Interviewer: A tryptophan sits among the helical residues of this site on CutA, a divalent-cation tolerance protein from Verrucomicrobiota.

The target's sequence is: MAANPTTDGVLVAWTTLPTREEADQLAAGAVAARLAACAQVEGPVRSHYVWEGQAQAEDEYRITFKLTATQEPILRTWVHSRHPYAVPQWLAVPATHVSPAYQAWILGVR

The starting minibinder is: DKREYYFKELMEEVKDQIPEEYKDDVKEISKLAIKAYREKSEKLKKEAREVIEKFIEKIGDNNFLYHLMLLIIAIFLN

Predicted complex (target, then binder):
């Protein structure tokens, strides 16, 4: 997919951090810098995965961002530049439907 | 440096989204901001912010280049 879509759609993106304080700071910073319309912190979540052949389990805190396609590569870069993990989670998906008033709000706070 | 690394990676990804007429401006702004960051110079940071403000006046807001300028401020000049 090209990085600059023909319309500025709404995306949902996620990352996780090891502490609530780090998640709150990152979420607040992203919104203050106008890199996302909203950043919601939730957790703890229990992450299970395999790393270097070993089963891992740990508590993490998830940030859910609401943003536009234009903002996404910018927010992605900002998050990666300060994320405490060497390989942070980053996923972004398009919203297939957004309530009109909510969409207008997201576009207006850019 | 982690900030410079991810910024360089972004710039390679989006190079075709930068209009030809602004490529020199973006390059010079990036060089100044990175220099200000590396030197920890509040004087250079102020200079970079002023250059960015003038550039934003020219390009307007709510476009890709505007958001790129916000990123430069957030990762190099704060």
């Amino acid at each position: 997919m090209a990085a600059n879509p023909t319309t500025d759609g709404v995306l949902v993106a996620w990352t996780t951090l090891p502490t609530r304080e780090e998640a709150d700071q990152l979420a607040a910073g992203a919104v203050a810098a106008r890199l996302a319309a909203c950043a919601q912190v939730e957790g703890p979540v229990r992450s299970h995965y395999v790393w270097e052949g070993q089963a891992q389990a740990e508590d993490e805190y998830r940030i859910t961002f609401k943003l536009t396609a234009t903002q996404e590569p910018i927010l992605r870069t900002w998050v990666h530049s300060r994320h405490p993990y060497a390989v942070p989670q980053w996923l972004a998906v398009p919203a297939t439907h957004v309530s009109p008033a909510y969409q207008a709000w997201i576009l207006g706070v850019r | 440096d982690k900030r410079e690394y991810y910024f360089k990676e972004l710039m390679e990804e989006v190079k075709d989204q930068i209009p030809e007429e602004y490529k020199d401006d973006v390059k010079e702004i990036s060089k100044l901001a990175i220099k200000a960051y590396r030197e920890k110079s509040e004087k250079l940071k102020k200079e970079a912010r002023e250059v960015i403000e003038k550039f934003i006046e020219k390009i307007g807001d709510n476009n890709f280049l505007y958001h790129l300028m916000l990123l430069i401020i957030a990762i190099f000049l704060n």

What kind of evidence do we have?

Designer: Every structure is modelled, and each effect on binding reflects a computed interface score rather than an experiment.

Interviewer: Substitutions are all in the binder. What does Lys2Tyr do?

Designer: Lys2, in helix 1, touches target Ser81 and hydrogen-bonds to the backbone of target His83. Predicted affinity is far lower than the start's. Tyrosine finds no lasting partner, and contacts with target Thr70 and Arg110 disappear, so the ring may disturb the wider fit.

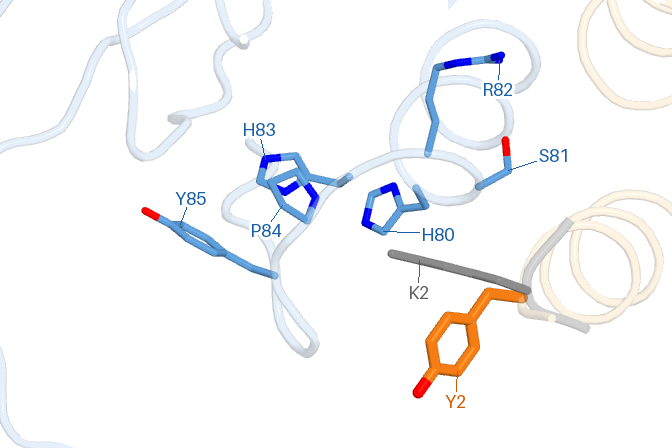
Lys2Tyr near target Ser81 and His83, with the old side chain gray, the new one orange and target residues blue. Here and below, any dashes link polar atoms that lie close in one sampled model; the description keeps to bonds found in a majority of the models.

Interviewer: And Lys2Ser with Leu10Ser?

Designer: Leu10, also in helix 1, rests against target Pro73 and Thr77. This mutant is far inferior by the score and cannot be placed reliably. Losing leucine's nonpolar bulk could explain that, though neither substitution is isolated.

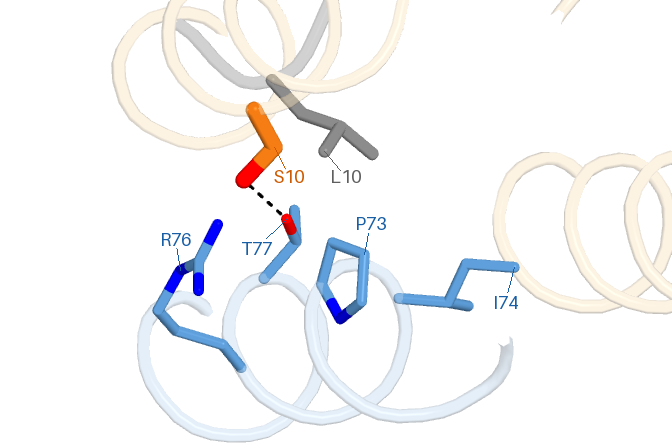
Leu10Ser beside target Pro73 and Thr77.

Interviewer: What about Leu10Lys with Ala74Ile?

Designer: Alongside that leucine, this changes Ala74 in helix 4, which grazes target Ala33, Trp78 and Arg82. Predicted affinity is much lower, with no dependable binding geometry. A buried charge, crowding by isoleucine, or both may be responsible.

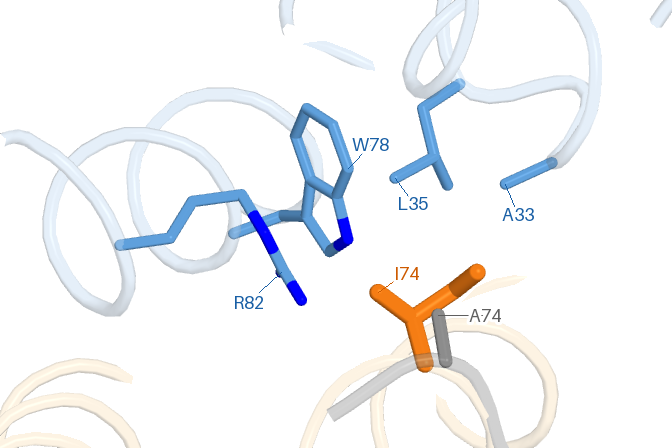
Ala74Ile, overlaid on the earlier pose, near target Ala33, Trp78 and Arg82.

Interviewer: And Leu10Ile?

Designer: Replacing the leucine over target Pro73 and Thr77 this way leaves predicted affinity about unchanged, so the start remains the running best. Isoleucine keeps both contacts, probably because it is similarly sized and nonpolar.

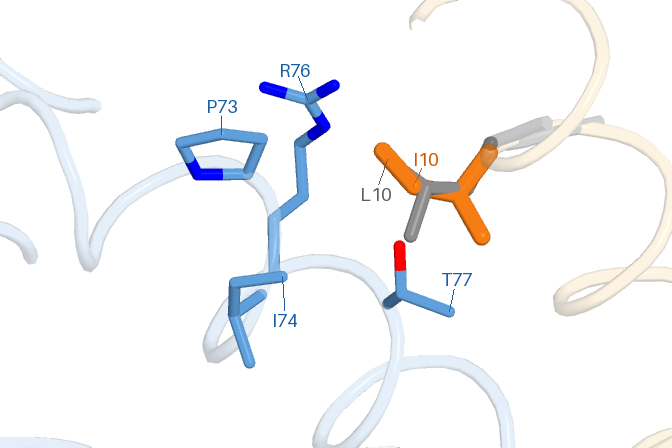
Leu10Ile beside target Pro73 and Thr77.

Interviewer: How does Leu71Ile compare?

Designer: Leu71, in helix 4, nestles against target Ile74, Thr77 and Trp78. By the score, the mutant is far inferior, and its placement is uncertain. Isoleucine branches closer to the backbone, which this spot apparently accommodates poorly.

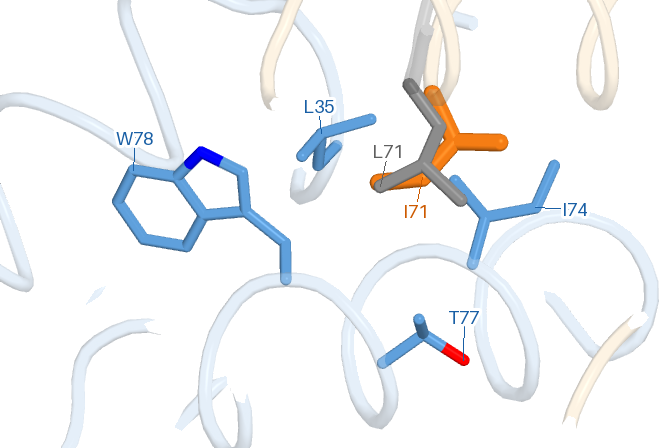
Leu71Ile among target Ile74, Thr77 and Trp78.

Interviewer: What happens with Phe64Leu?

Designer: Phe64, early in helix 4, leans on target Ile74. Predicted affinity is higher, making this the running best. Leucine only brushes target Thr70 and Ile74, so the contacts don't explain the gain.

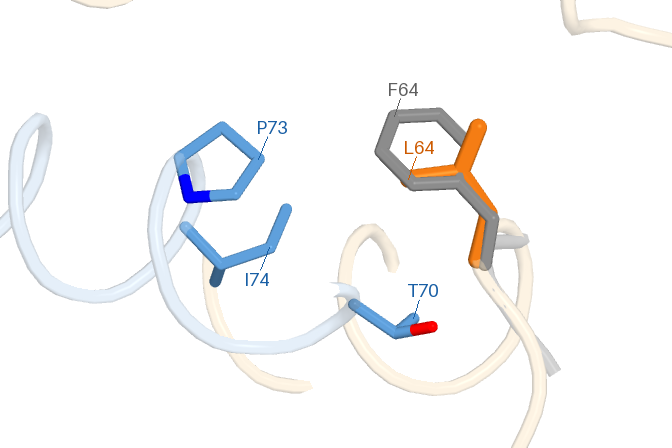
Phe64Leu near target Thr70 and Ile74.

Interviewer: And adding Tyr6Ser with Glu13Tyr?

Designer: In helix 1, Tyr6 lies against target His80 and Ser81, while Glu13 forms a salt bridge with target Arg76. The pair gives far lower predicted affinity, and no convincing pose emerges. Removing aromatic packing and a charge pair together probably loosens this helix's hold.

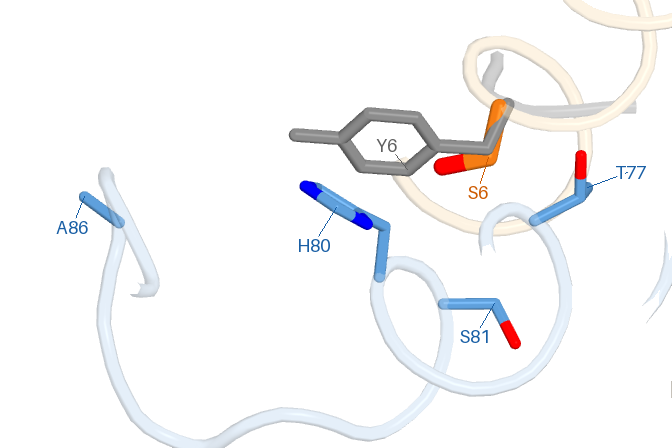
Tyr6Ser near target His80 and Ser81.

Interviewer: What of Leu71Ile with Ala74Thr?

Designer: Both original residues reach target Trp78, the alanine only lightly. This mutant is much inferior by the score. Ile71 keeps target Ile74 and Trp78 but misses Thr77, while the threonine skims target Trp78 and Arg82. Given its earlier result, Leu71Ile could account for the drop alone.

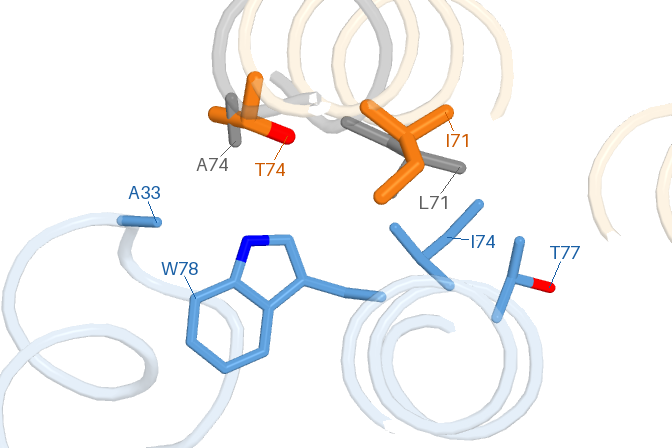
Leu71Ile and Ala74Thr near target Thr77 and Trp78.

Interviewer: And Leu71Trp?

Designer: Again the leucine against target Ile74, Thr77 and Trp78 goes, and predicted affinity is far lower. Tryptophan retains those partners and hydrogen-bonds to Thr77 and the Ile74 backbone. However, the binder shifts, and its Arg3 and Leu68 lose their contacts. The ring seems too large, whatever bonds it adds.

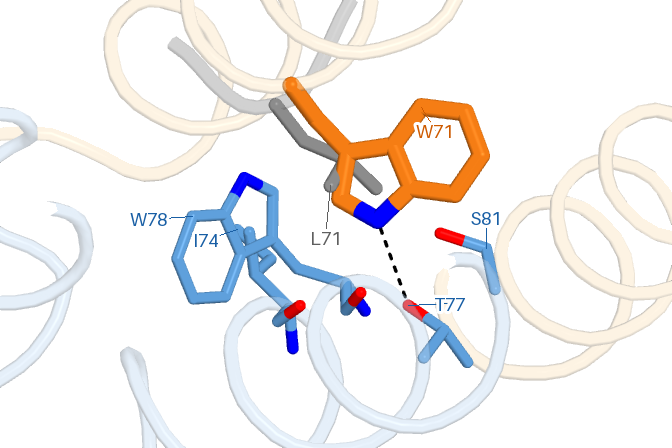
Leu71Trp among target Ile74, Thr77 and Trp78.

Interviewer: How do Lys2Glu and Phe7Met fare?

Designer: Lys2 meets target Ser81 and His83, and Phe7, in the same helix, just reaches target Thr77. The mutant is far inferior by the score. Methionine remains marginal, glutamate merely grazes target His80 and Ser81, and binder Arg3 and Asn62 lose packing. Glutamate cannot donate lysine's hydrogen bond and its charge may unsettle the fit, but methionine could contribute too.

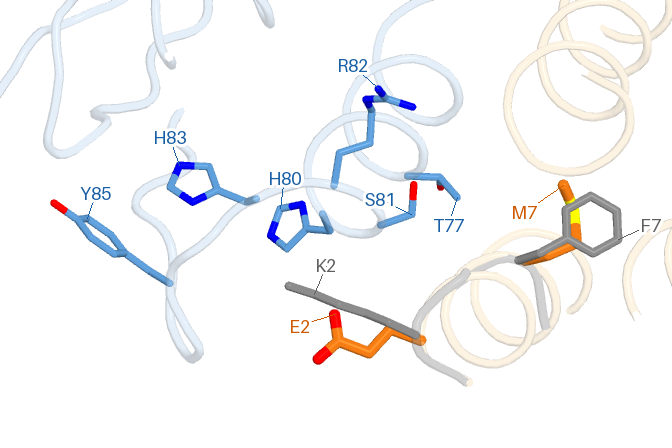
Lys2Glu and Phe7Met near target Thr77, Ser81 and His83.

Interviewer: What does Asn62Asp do?

Designer: Asn62, in a loop, touches target Arg110. Predicted affinity is essentially level, so asparagine stays. Aspartate forms a salt bridge with that arginine, but the cost of shedding water may cancel the attraction.

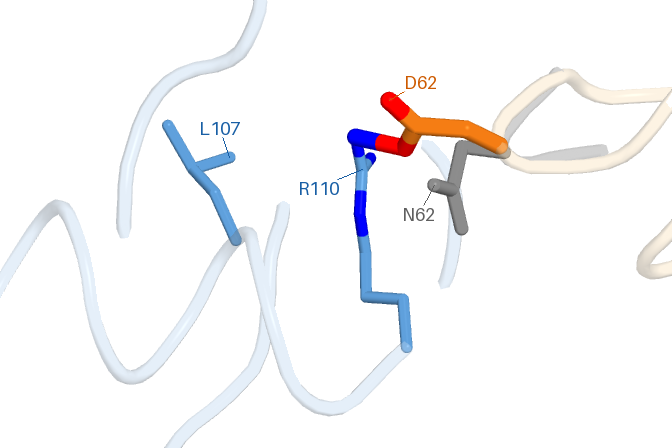
Asn62Asp beside target Arg110.

Interviewer: And Leu68Phe?

Designer: Leu68, in helix 4, sits against target Ile74. The mutant is comparable by the score and is not kept. Phenylalanine preserves that contact, and gains elsewhere at target Thr70 may offset a loss at Arg110.

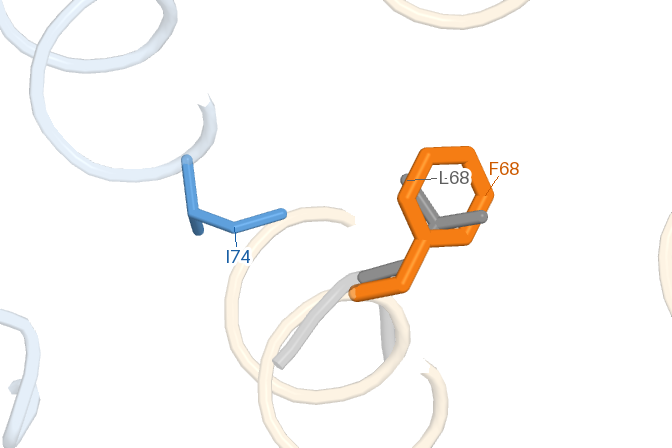
Leu68Phe beside target Ile74.

Interviewer: What about His67Tyr?

Designer: His67, in helix 4, contacts target Thr70, Gln71 and Ile74. This mutant is superior by the score and becomes the running best. Tyrosine has the same partners, and its larger ring may cover them better. Binder Arg3 also no longer lies close to the like-charged target Arg82, which could help.

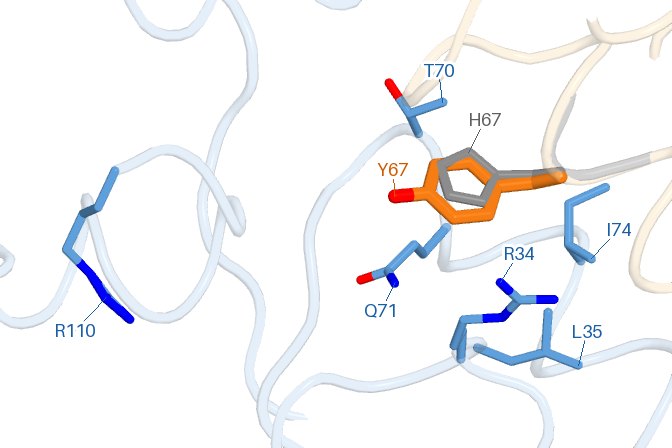
His67Tyr near target Thr70, Gln71 and Ile74.

Interviewer: And Val14Ile with Leu70Gln?

Designer: Val14, in helix 1, has no consistent target contact, while Leu70, in helix 4, meets target Leu35. Predicted affinity is higher, and both substitutions carry forward. Ile14 stays off the interface, and glutamine lightly touches target Ala33 and Leu35. Elsewhere, binder Leu10 gains target Ile74, while binder Asn63 and the Gly60 backbone hydrogen-bond to target Arg110. A subtle resettling may explain the gain, but neither substitution can take sole credit.

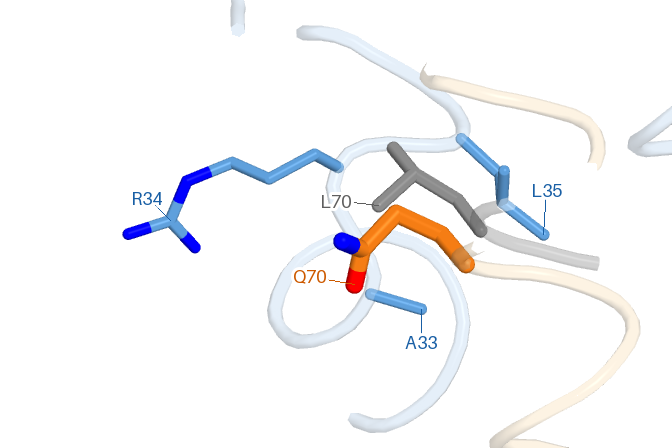
Leu70Gln near target Ala33 and Leu35.

Interviewer: How does Leu10Glu fare?

Designer: Leu10 now covers target Pro73, Ile74 and Thr77. With glutamate, predicted affinity is far lower and the binder has no trustworthy placement. A charge probably suits this largely nonpolar patch poorly.

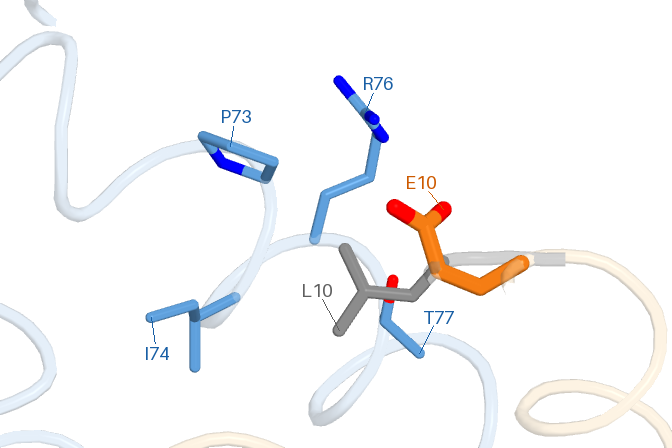
Leu10Glu near target Pro73, Ile74 and Thr77.

Interviewer: And Lys2Gly with Tyr66Trp?

Designer: Lys2 still engages target Ser81 and His83, and Tyr66, in helix 4, lies against target Arg110. The mutant roughly ties by the score, so the running best stands. Glycine makes no stable contact, while tryptophan reaches target Arg34 as well as Arg110. Either the effects offset each other, or lysine's contacts matter less than the earlier mutants suggest.

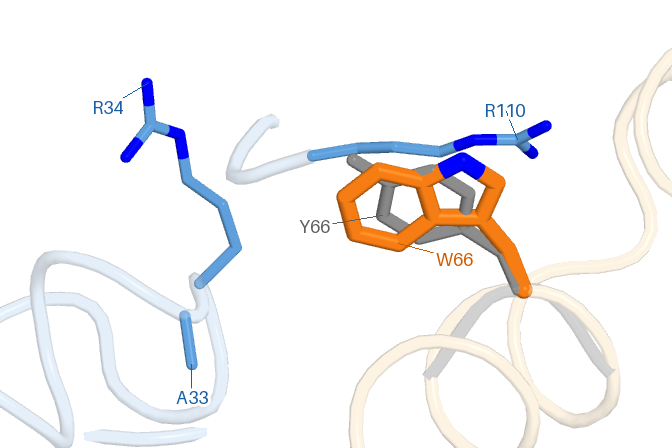
Tyr66Trp near target Arg34 and Arg110.

Interviewer: Which design is best overall?

Designer: The one carrying Val14Ile, Phe64Leu, His67Tyr and Leu70Gln. Its predicted affinity is far higher than the start's, and its interface is modelled with confidence.

Its sequence is: DKREYYFKELMEEIKDQIPEEYKDDVKEISKLAIKAYREKSEKLKKEAREVIEKFIEKIGDNNLLYYLMQLIIAIFLN

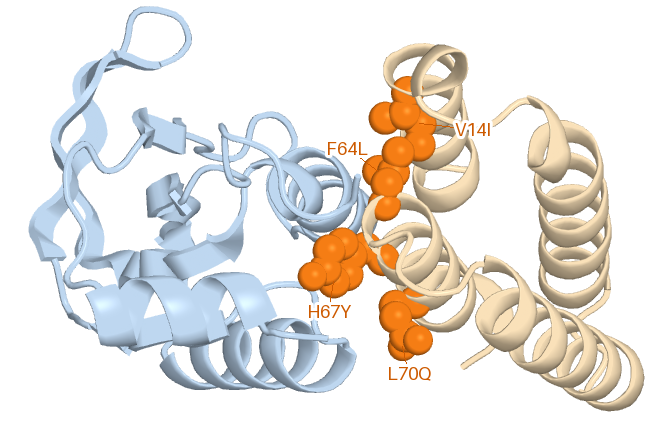
The final complex, with the target pale blue, the binder pale orange and side chains that differ from the start as orange spheres.

Interviewer: So what does this target want from a binder?

Designer: The predictions favor well-fitted nonpolar side chains over target Pro73, Ile74, Thr77 and Trp78: leucine at binder position 71, and leucine or isoleucine at 10. Nearby, they prefer leucine at 64 and tyrosine at 67, accept leucine or phenylalanine at 68, and favor Ile14 and Gln70 as a pair. Around that core, the best model keeps binder Tyr6 on target His80, binder Glu13 paired with target Arg76, and hydrogen bonds to target Arg110, though their separate worth is unresolved.

They disfavor isoleucine or tryptophan at 71, tyrosine at 2, and glutamate, or probably any polar residue, at 10. An extra hydrogen bond or salt bridge does not by itself ensure higher predicted affinity.